# Tuning an antibody Fv against a DUF4442 protein

A helical methionine stands out at this site: its flexible, nonpolar side chain is surrounded by the first two heavy-chain binding loops of the starting antibody. The target is a DUF4442 domain-containing protein from Parvularculaceae, and the sequence shown may be just one domain of it.

Target: MDAREMVKASMVNMVPFARELGVELTEVGDGSAAGRLALNDGIKNHIGTMHAGAMFTLGETVSGGASSGTFAEQLMSIRPLAAQATIRYLKIAKGDLTATAKTSDSGDVLRDRLAADGKVMFTVSVAIMDETGEEVAAMSVDWSVKKL

Starting Fv: VH: QVQLQESGPGLVKPSETLSLTCTVSGGSKNSVFKQWGWIRQPPGKGLEWIGSIFVTGVANYNPSLKSRVTISVDTSKNQFSLKMNSMTAADTAVYYCARMAPYIKDSSSYYAYYYIDYWGQGTLVTVSS VL: QSALTQPPSVSGAPGQRVAISCTGSSAKIGAGSDFHWYQQLPRTAPKLLIYGDDERASGVPDRFSGSQSGTSASLVITGLQPEDEADYFCQSEEDRYLRYVFGTGTKVTVL

This is the structural model for those sequences.
């Protein structure tokens, strides 16, 4: 089992809030990730659609997947931290959501900076799509990763 | 090969706090995705999961015990610990520490189920005045 | 009540087949949940026997096999041997909450 497959299947187990909402990581790559969140009664807003906080949680979690996927071989020796996030809610979401995330630089660049400096900061861009294929939210998450 | 060894008092007075430490030695392929757990077994009875913790500090507890249990990890000492408050005679048991490993059946799975791949030898804790 | 119920005991003569059920409460055990099995020899710690429903741990003879259906599981021992006399526990988790639960335990007696 390679390290990125383990991030995909296990990272959410370490994020109790995301797990409780039902967030799933569906892909984890080098500087990239994808996830989904099925609409359910516990995460609806007052009009029966996906709560804005649940959309944020999906996006933040998938951004963490992209970060962890980038550093998958050294997770025991680093401390990752989300430092800031912005989200724009673009449209009322219909049904189940998916998210895709990509780091601002290639994984090789980020790993080289971590090795050289003991620390790296980068941005993860997230697109959140509804089941009709519309982009319903866009996020930017700033990550800080430090060697322990 | 991973080895786990419990240490702590074998006798605790009612209402006092149990404090146990598990020391982890040996092994390869440590992973942030392993959990470090505590299980107990009253004499002649079954097994009860008390709780477990990831090295990140995220802990999960048996709901029936959660109000009086704290598990912590100290990676610098290769140790994790159990504190259980307000002990009673019903808490007399053999206490095991354990390593819990994730299992994924295939690449289409989005959720890892956990099993215990290594058990400690167990330590009897008797609650008596 | 326990989320996982096992018969208190099963017995068989050497060479026979025994099966141990692990019946999950549908209110607590999700369909398709993985089941794991532990063998506890007298006065010893439990040890891993089967994980992921049907995977044998290292060194476990192929006369031990596991299976899963719905919210329940079964451990089968064929060619029963005197050294198989032990307590056997299944283990799974309650749906989506990382709450690990053990079955009530089954004593296997070899006649």
């Amino acid at each position: 089992m390679d390290a990125r497959e383990m991030v995909k299947a296990s990272m959410v187990n370490m994020v109790p809030f995301a797990r409780e909402l039902g967030v799933e990581l569906t892909e984890v790559g080098d500087g990239s990730a994808a996830g989904r969140l099925a609409l359910n009664d516990g995460i609806k807003n007052h009009i029966g659609t996906m709560h804005a906080g649940a959309m944020f949680t999906l996006g933040e979690t998938v951004s963490g997947g992209a970060s962890s996927g980038t550093f998958a071989e050294q997770l025991m020796s680093i401390r990752p931290l989300a430092a800031q996030a912005t989200i724009r809610y673009l449209k009322i979401a219909k049904g189940d959501l998916t998210a895709t995330a990509k780091t601002s630089d290639s994984g090789d660049v980020l790993r080289d900076r971590l090795a050289a400096d003991g620390k790296v900061m980068f941005t993860v861009s997230v697109a959140i799509m509804d089941e009709t294929g519309e982009e319903v939210a866009a996020m930017s998450v700033d990550w800080s990763v430090k060697k322990l | 090969q991973v080895q786990l060894q419990e240490s702590g008092p074998g006798l605790v007075k009612p209402s006092e706090t149990l404090s146990l430490t598990c020391t982890v030695s040996g092994g390869s392929k440590n992973s942030v995705f392993k959990q470090w757990g505590w299980i107990r077994q009253p004499p002649g009875k079954g097994l009860e999961w008390i709780g477990s913790i990831f090295v990140t500090g995220v802990a999960n507890y048996n709901p029936s015990l959660k109000s009086r249990v704290t598990i912590s990890v100290d990676t610098s000492k290769n140790q994790f610990s159990l504190k259980m408050n307000s002990m009673t005679a019903a808490d007399t048991a053999v206490y095991y520490c354990a390593r819990m490993a994730p299992y994924i059946k295939d690449s289409s799975s989005y959720y890892a189920y956990y099993y215990i791949d290594y058990w400690g030898q167990g330590t009897l804790v008797t609650v008596s005045s | 009540q326990s989320a996982l119920t096992q018969p208190p005991s099963v017995s068989g003569a050497p060479g026979q087949r025994v099966a141990i059920s692990c019946t999950g409460s549908s209110a607590k055990i999700g369909a398709g949940s993985d089941f794991h099995w532990y063998q506890q020899l007298p006065r010893t710690a439990p040890k891993l026997l089967i994980y992921g429903d049907d995977e044998r741990a290292s060194g476990v003879p192929d006369r031990f096999s596991g299976s899963q259906s719905g919210t329940s599981a079964s451990l089968v021992i064929t060619g029963l041997q005197p050294e198989d006399e032990a307590d056997y526990f299944c283990q799974s988790e309650e749906d989506r909450y990382l709450r690990y639960v053990f079955g009530t335990g089954t004593k296997v007696t070899v006649l």

Every complex here is a computed model, and every binding outcome is a prediction drawn from those models rather than a measurement. Numbering runs sequentially along each chain, without an antibody numbering scheme. Each step is made on the running best and compared with it.

## 1. Heavy-chain Phe33Leu and Tyr114Phe

Heavy-chain Phe33, in CDR-H1, rests against target Met6, Val7, Ser10, Met11, Met14 and Leu75, while Tyr114 in CDR-H3 only grazes target Ser10 and Asn13. The swaps replace the former's ring with a leucine and remove the latter's hydroxyl.

Predicted affinity is far lower, so the starting design stays. The variant has no reliable modeled pose. Leucine may cover the broad nonpolar patch poorly, but the lost hydroxyl could matter too.

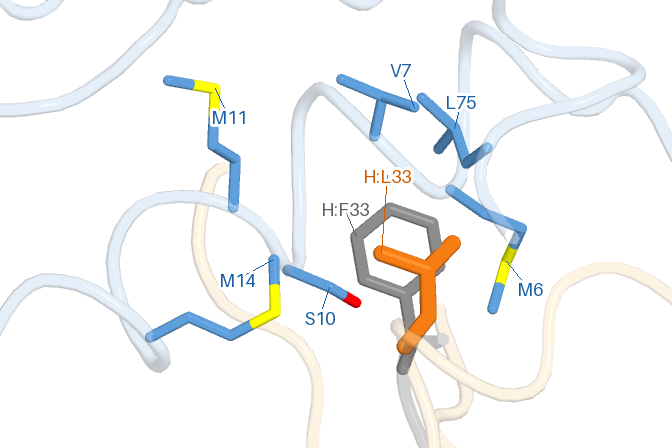
Heavy-chain Phe33Leu beside target Met6, Val7, Ser10, Met11, Met14 and Leu75, with the old side chain gray, the new one orange and the target's residues blue. Throughout, dashed lines are the polar contacts of just the one model drawn; the text counts only contacts that most of the models share.

## 2. Heavy-chain Phe33Trp and Phe54Asp

Here heavy-chain Phe33 grows to tryptophan on that same patch. Phe54, which lies against target Asn13 and Met14 from CDR-H2, becomes aspartate.

The pair underperforms badly in silico and is dropped. Again the model cannot place the antibody with confidence. Tryptophan may be too bulky, and a charge is a poor substitute for a ring next to methionine, so either swap could be responsible.

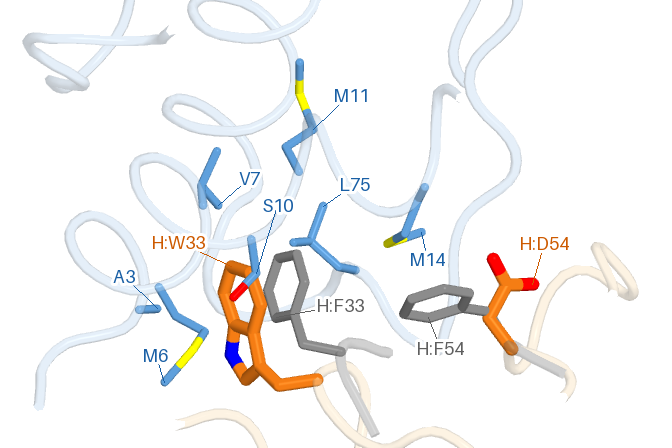
Heavy-chain Phe33Trp and Phe54Asp, laid onto the earlier design's pose, near target Met6, Ser10, Met11, Met14 and Leu75.

## 3. Heavy-chain Val32Phe

Heavy-chain Val32, in CDR-H1, sits where the target's helical Met14 meets its loop residues Leu75 and Met76. This swap enlarges it to an aromatic ring.

Predicted binding is improved, and the variant becomes the running best. Phe32 keeps valine's partners, so the gain probably comes from covering them more fully. Methionine side chains can mold themselves around a flat ring.

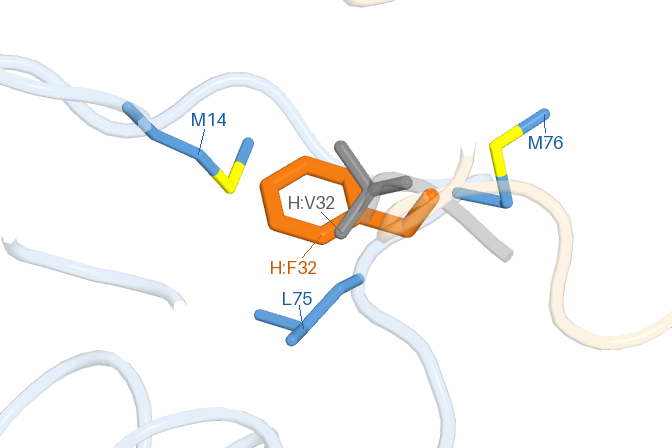
Heavy-chain Val32Phe with target Met14, Leu75 and Met76.

## 4. Heavy-chain Ala112Trp

Heavy-chain Ala112, in CDR-H3, nestles against target Ala9, and their backbones share a hydrogen bond. Tryptophan replaces its methyl group with a double ring.

This swap is expected to hurt severely and is not kept. No trustworthy pose emerges. Where two backbones approach this closely, a large side chain likely has nowhere to go without pushing the loop off the helix.

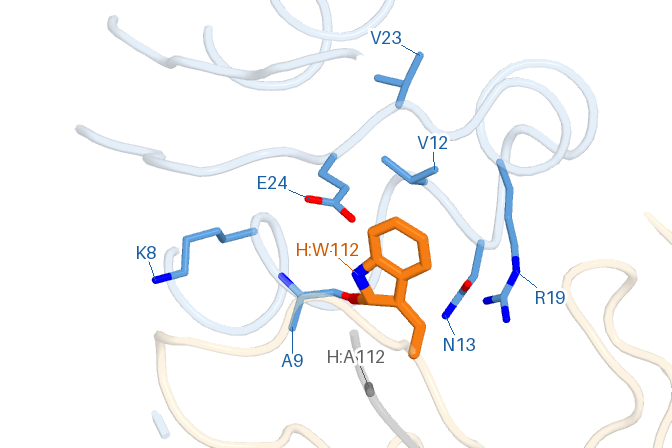
Heavy-chain Ala112Trp near target Lys8, Ala9, Val12, Asn13 and Arg19.

## 5. Heavy-chain Lys34Ile and light-chain Tyr97Arg

Neither heavy-chain Lys34 in CDR-H1 nor light-chain Tyr97 in CDR-L3 holds a steady target contact in the running best. The first loses a positive charge and the second gains one.

Together they outperform the running best in silico, and both carry forward. Ile34 still has no steady contact, Arg97 just brushes target Arg19, and heavy-chain Ile104 now reaches target Glu5. These small changes don't explain the gain, which may involve loop shape.

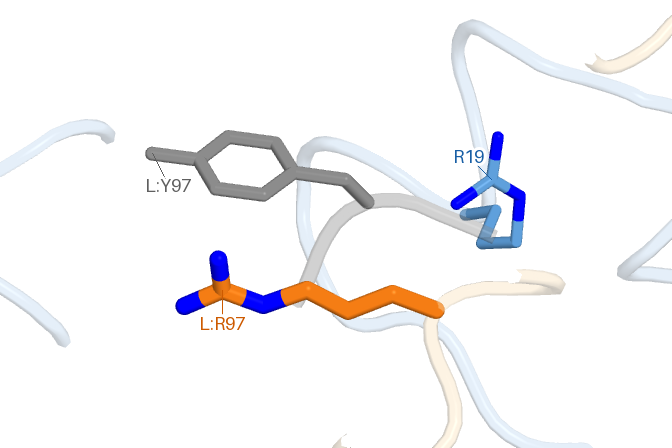
Light-chain Tyr97Arg beside target Arg19.

## 6. Heavy-chain Phe32Leu and Ser109Thr

Heavy-chain Phe32, covering target Met14, Leu75 and Met76, becomes leucine. Ser109, a CDR-H3 residue skimming target Lys8 and Ala9, becomes threonine.

Predicted binding is essentially unchanged, so the running best stands. Both new residues keep the old partners. Elsewhere, light-chain Arg96 gains a salt bridge to target Glu24, and heavy-chain Pro102 loses target Met6. Position 32 seems to accept a sizable hydrophobe without a ring, though compensating effects are possible.

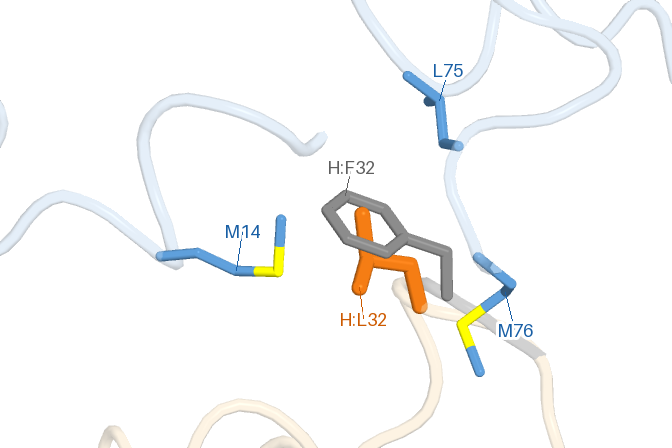
Heavy-chain Phe32Leu with target Met14, Leu75 and Met76.

## 7. Heavy-chain Ser107Met

Heavy-chain Ser107, in CDR-H3, has a backbone hydrogen bond with target Lys8. The swap makes its side chain longer and nonpolar.

Predicted affinity stays about level, and serine is retained. Met107 preserves the hydrogen bond and adds packing against target Glu5. Covering a charged, probably exposed residue with methionine may simply offer little reward.

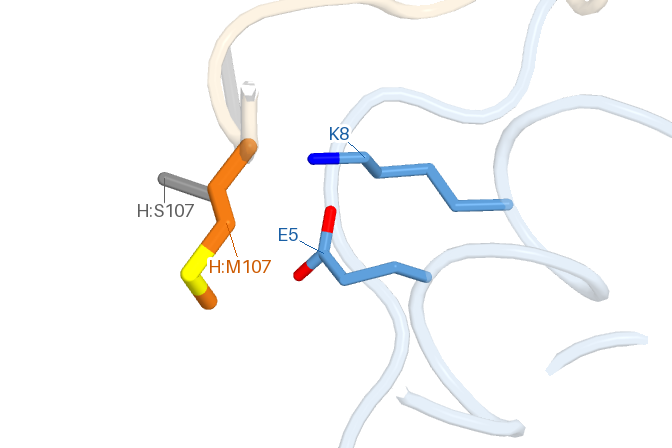
Heavy-chain Ser107Met with target Glu5 and Lys8.

## 8. Heavy-chain Phe33Tyr and Ser109Gly

Heavy-chain Phe33 gains a hydroxyl on its patch between target Met6 and Leu75. Ser109, in light contact with target Lys8 and Ala9, loses its side chain.

Predicted binding is reduced, and neither swap is kept. Tyr33 retains target Met6, Ser10 and Met14 but gives up Val7, Met11 and Leu75. Gly109 only grazes target Lys8, and heavy-chain Ile104 loses target Glu5. The hydroxyl plausibly suits the nonpolar patch poorly, although glycine may also loosen CDR-H3.

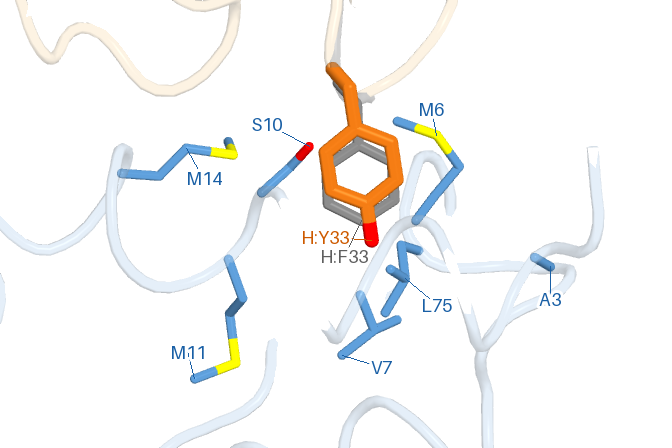
Heavy-chain Phe33Tyr near target Met6, Val7, Ser10, Met11, Met14 and Leu75.

## 9. Heavy-chain Tyr110Val and light-chain Leu98Gly

Heavy-chain Tyr110, in CDR-H3, leans on target Lys8 and the strand residues Thr26 and Arg36. Light-chain Leu98, in CDR-L3, lies against target Asn13 and Arg19. Both swaps remove bulk.

Predicted affinity is higher, making this the running best. Val110 meets target Glu24 and Thr26, Gly98 has only a faint contact with target Arg19, and heavy-chain Ile104 slips off target Glu5. Meanwhile heavy-chain Tyr111 settles against target Val12 and Asn13 and hydrogen-bonds to the latter. The smaller residues may make room for that tyrosine, but their contributions cannot be separated.

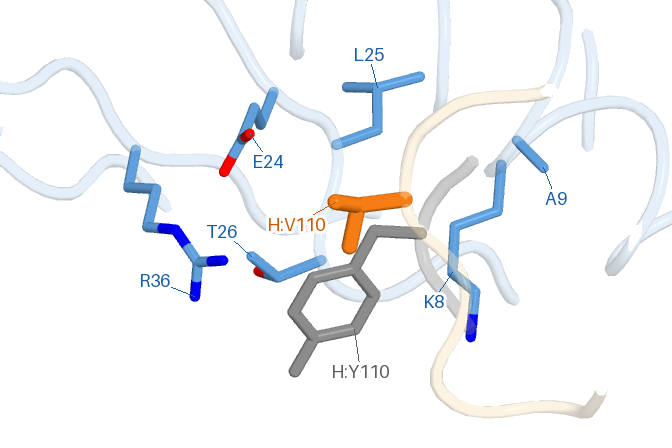
Heavy-chain Tyr110Val near target Lys8, Glu24, Thr26 and Arg36.

## 10. Heavy-chain Thr56Ile and light-chain Arg97Tyr

Heavy-chain Thr56, at the fringe of target Met14 in CDR-H2, becomes isoleucine. Light-chain Arg97, which now has a backbone hydrogen bond with target Arg19, returns to tyrosine.

The variant underperforms in silico and is set aside. Ile56 packs against target Met14, while Tyr97 lies on target Val12 and Arg19 and hydrogen-bonds to Glu24. However, the backbone bond to Arg19 disappears, heavy-chain Val110 loses target Glu24, and Ile104 trades target Met6 for Glu5. The new contacts may come at the expense of a better existing fit.

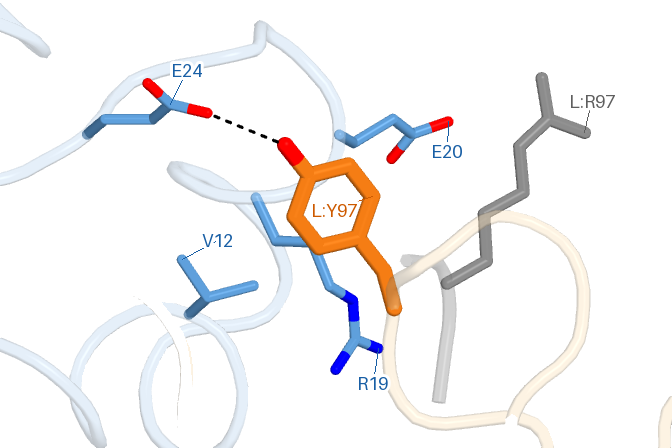
Light-chain Arg97Tyr with target Val12, Arg19, Glu20 and Glu24.

## 11. Heavy-chain Ser31Leu and light-chain Asp34Glu

Heavy-chain Ser31, in CDR-H1, just reaches target Met76 and becomes leucine. Light-chain Asp34, in CDR-L1, has no lasting target contact and lengthens to glutamate.

The prediction hardly moves, so the running best remains. Leu31 packs against target Met76, while Glu34 stays uninvolved. The added contact may be too peripheral to bury much surface.

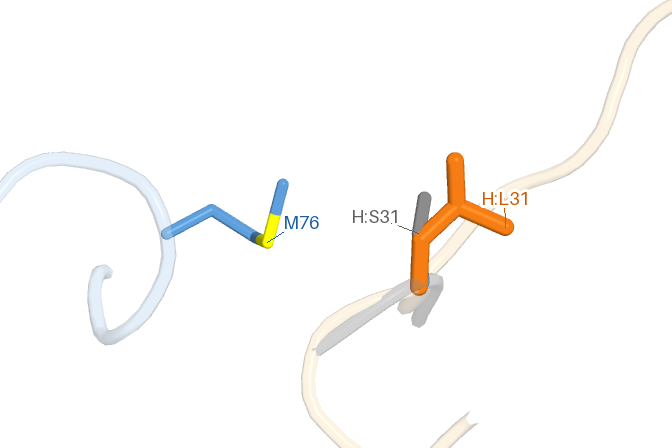
Heavy-chain Ser31Leu beside target Met76.

## 12. Heavy-chain Ile104Pro and Ser107Lys

In heavy-chain CDR-H3, Ile104 rests on target Met1, Met6 and Ala9, and Ser107 has its backbone bond with target Lys8. The swaps introduce a rigid ring and a positive charge.

Predicted binding is about the same, and neither carries forward. Pro104 keeps isoleucine's partners, and heavy-chain Phe33 picks up target Met11. Lys107 preserves the backbone bond and lies against target Glu5 without forming a salt bridge. As in step 7, position 107 appears to work mainly through its backbone.

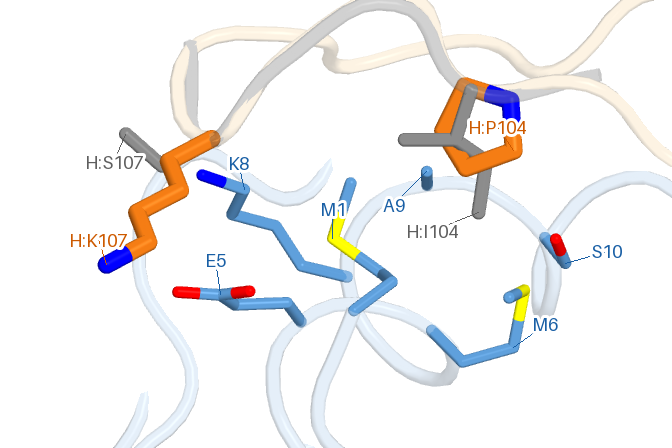
Heavy-chain Ile104Pro and Ser107Lys near target Met1, Glu5, Met6, Lys8 and Ala9.

## 13. Heavy-chain Ser31Leu and light-chain Lys28Tyr

Heavy-chain Ser31, at the edge of target Met76, again becomes leucine. This time it accompanies a tyrosine in place of light-chain Lys28, a CDR-L1 residue with no steady target contact.

The pair is expected neither to help nor to hurt appreciably, and is not adopted. Leu31 again meets target Met76, and Tyr28 finds no stable partner. A similar result with a different companion suggests that leucine here adds little.

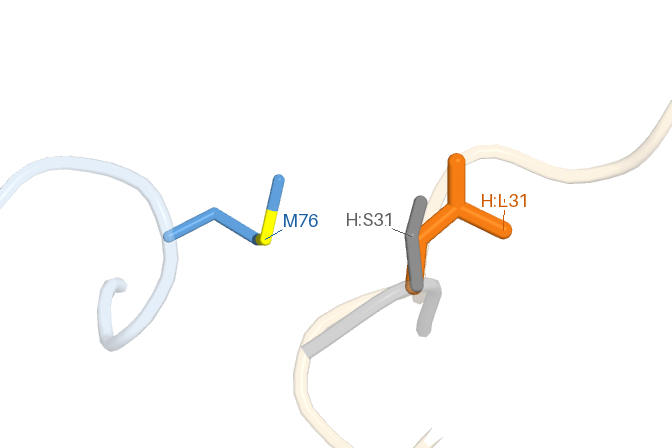
Heavy-chain Ser31Leu with target Met76.

## 14. Heavy-chain Phe32Asp and light-chain Gly98Glu

Both swaps introduce negative charge. Heavy-chain Phe32 covers target Met14, Leu75 and Met76, and light-chain Gly98 sits at the margin of target Arg19.

Predicted affinity falls sharply, so the running best is kept. Asp32 has the same nonpolar neighbors, which offer little compensation for stripping water from a carboxylate. Glu98 contacts target Asn13 and Arg19, hydrogen-bonding to Asn13. Heavy-chain Tyr111 gains a backbone bond with target Ala9 but loses its Val12 packing and Asn13 hydrogen bond, and heavy-chain Val58 leaves target Met14. Burying a charge and displacing Tyr111 could both contribute.

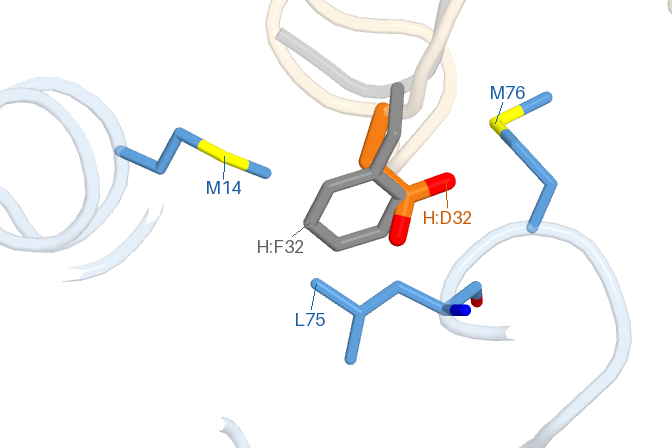
Heavy-chain Phe32Asp with target Met14, Leu75 and Met76.

## 15. Heavy-chain Phe33Val and Thr56Met

Heavy-chain Phe33, spanning target Met6, Val7, Ser10, Met14 and Leu75, shrinks to valine. Thr56, grazing target Met14, becomes methionine.

These swaps are expected to hurt and are left behind. Val33 reaches only target Met6 and Ser10, and Met56 has no consistent contact. Valine is probably too short to span the patch, though the swap at position 56 may share the blame.

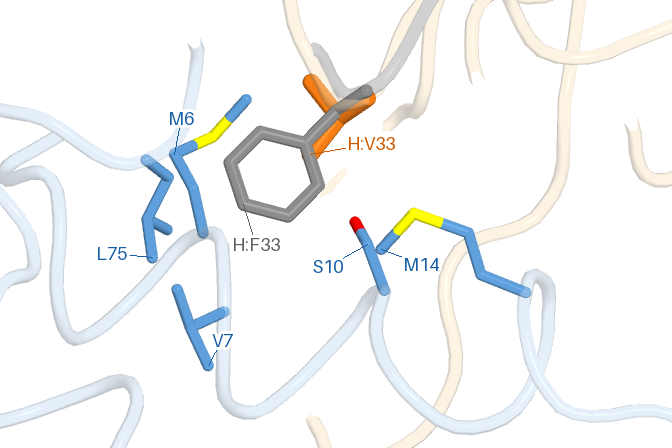
Heavy-chain Phe33Val near target Met6, Val7, Ser10, Met14 and Leu75.

## What this target wants

The overall best is the design from step 9, carrying heavy-chain Val32Phe, Lys34Ile and Tyr110Val with light-chain Tyr97Arg and Leu98Gly. Its predicted binding is far better than the starting design's, and its interface is modeled with confidence.

Final Fv: VH: QVQLQESGPGLVKPSETLSLTCTVSGGSKNSFFIQWGWIRQPPGKGLEWIGSIFVTGVANYNPSLKSRVTISVDTSKNQFSLKMNSMTAADTAVYYCARMAPYIKDSSSVYAYYYIDYWGQGTLVTVSS VL: QSALTQPPSVSGAPGQRVAISCTGSSAKIGAGSDFHWYQQLPRTAPKLLIYGDDERASGVPDRFSGSQSGTSASLVITGLQPEDEADYFCQSEEDRRGRYVFGTGTKVTVL

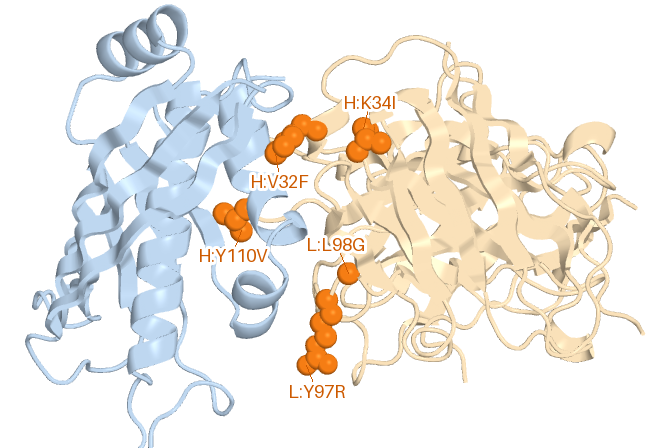
The whole final complex, with the target pale blue, the binder pale orange and the side chains that differ from the start as orange spheres.

The predictions favor nonpolar cover over target Met6, Met14, Leu75 and Met76. Heavy-chain position 32 suits a sizable hydrophobe, with phenylalanine the only gain isolated by a single swap. Phenylalanine is also favored at heavy-chain 33: every variant replacing it fares worse, though each carries a second swap. Heavy-chain Phe54, Val55 and Val58 extend this cover, and Pro102 and Ile104 lie on target Met6.

Along the target's helical face, the models favor a close CDR-H3 fit, with a small residue at heavy-chain 112 and backbone bonds to target Lys8, Ala9 and Asn13. Heavy-chain Tyr111 engages target Val12, Asn13 and Arg19, apparently helped by the combination of small residues at heavy-chain 110 and light-chain 98. At the polar edge, heavy-chain Asn60 and light-chain Arg97 hydrogen-bond with target Arg19, and light-chain Arg96 pairs with target Glu24.

The predictions argue against bulk at heavy-chain 112 and, less directly, against acidic residues beside target Met14 or crowding around heavy-chain Tyr111. Extra contacts from heavy-chain 31 or 107 bring no clear predicted benefit.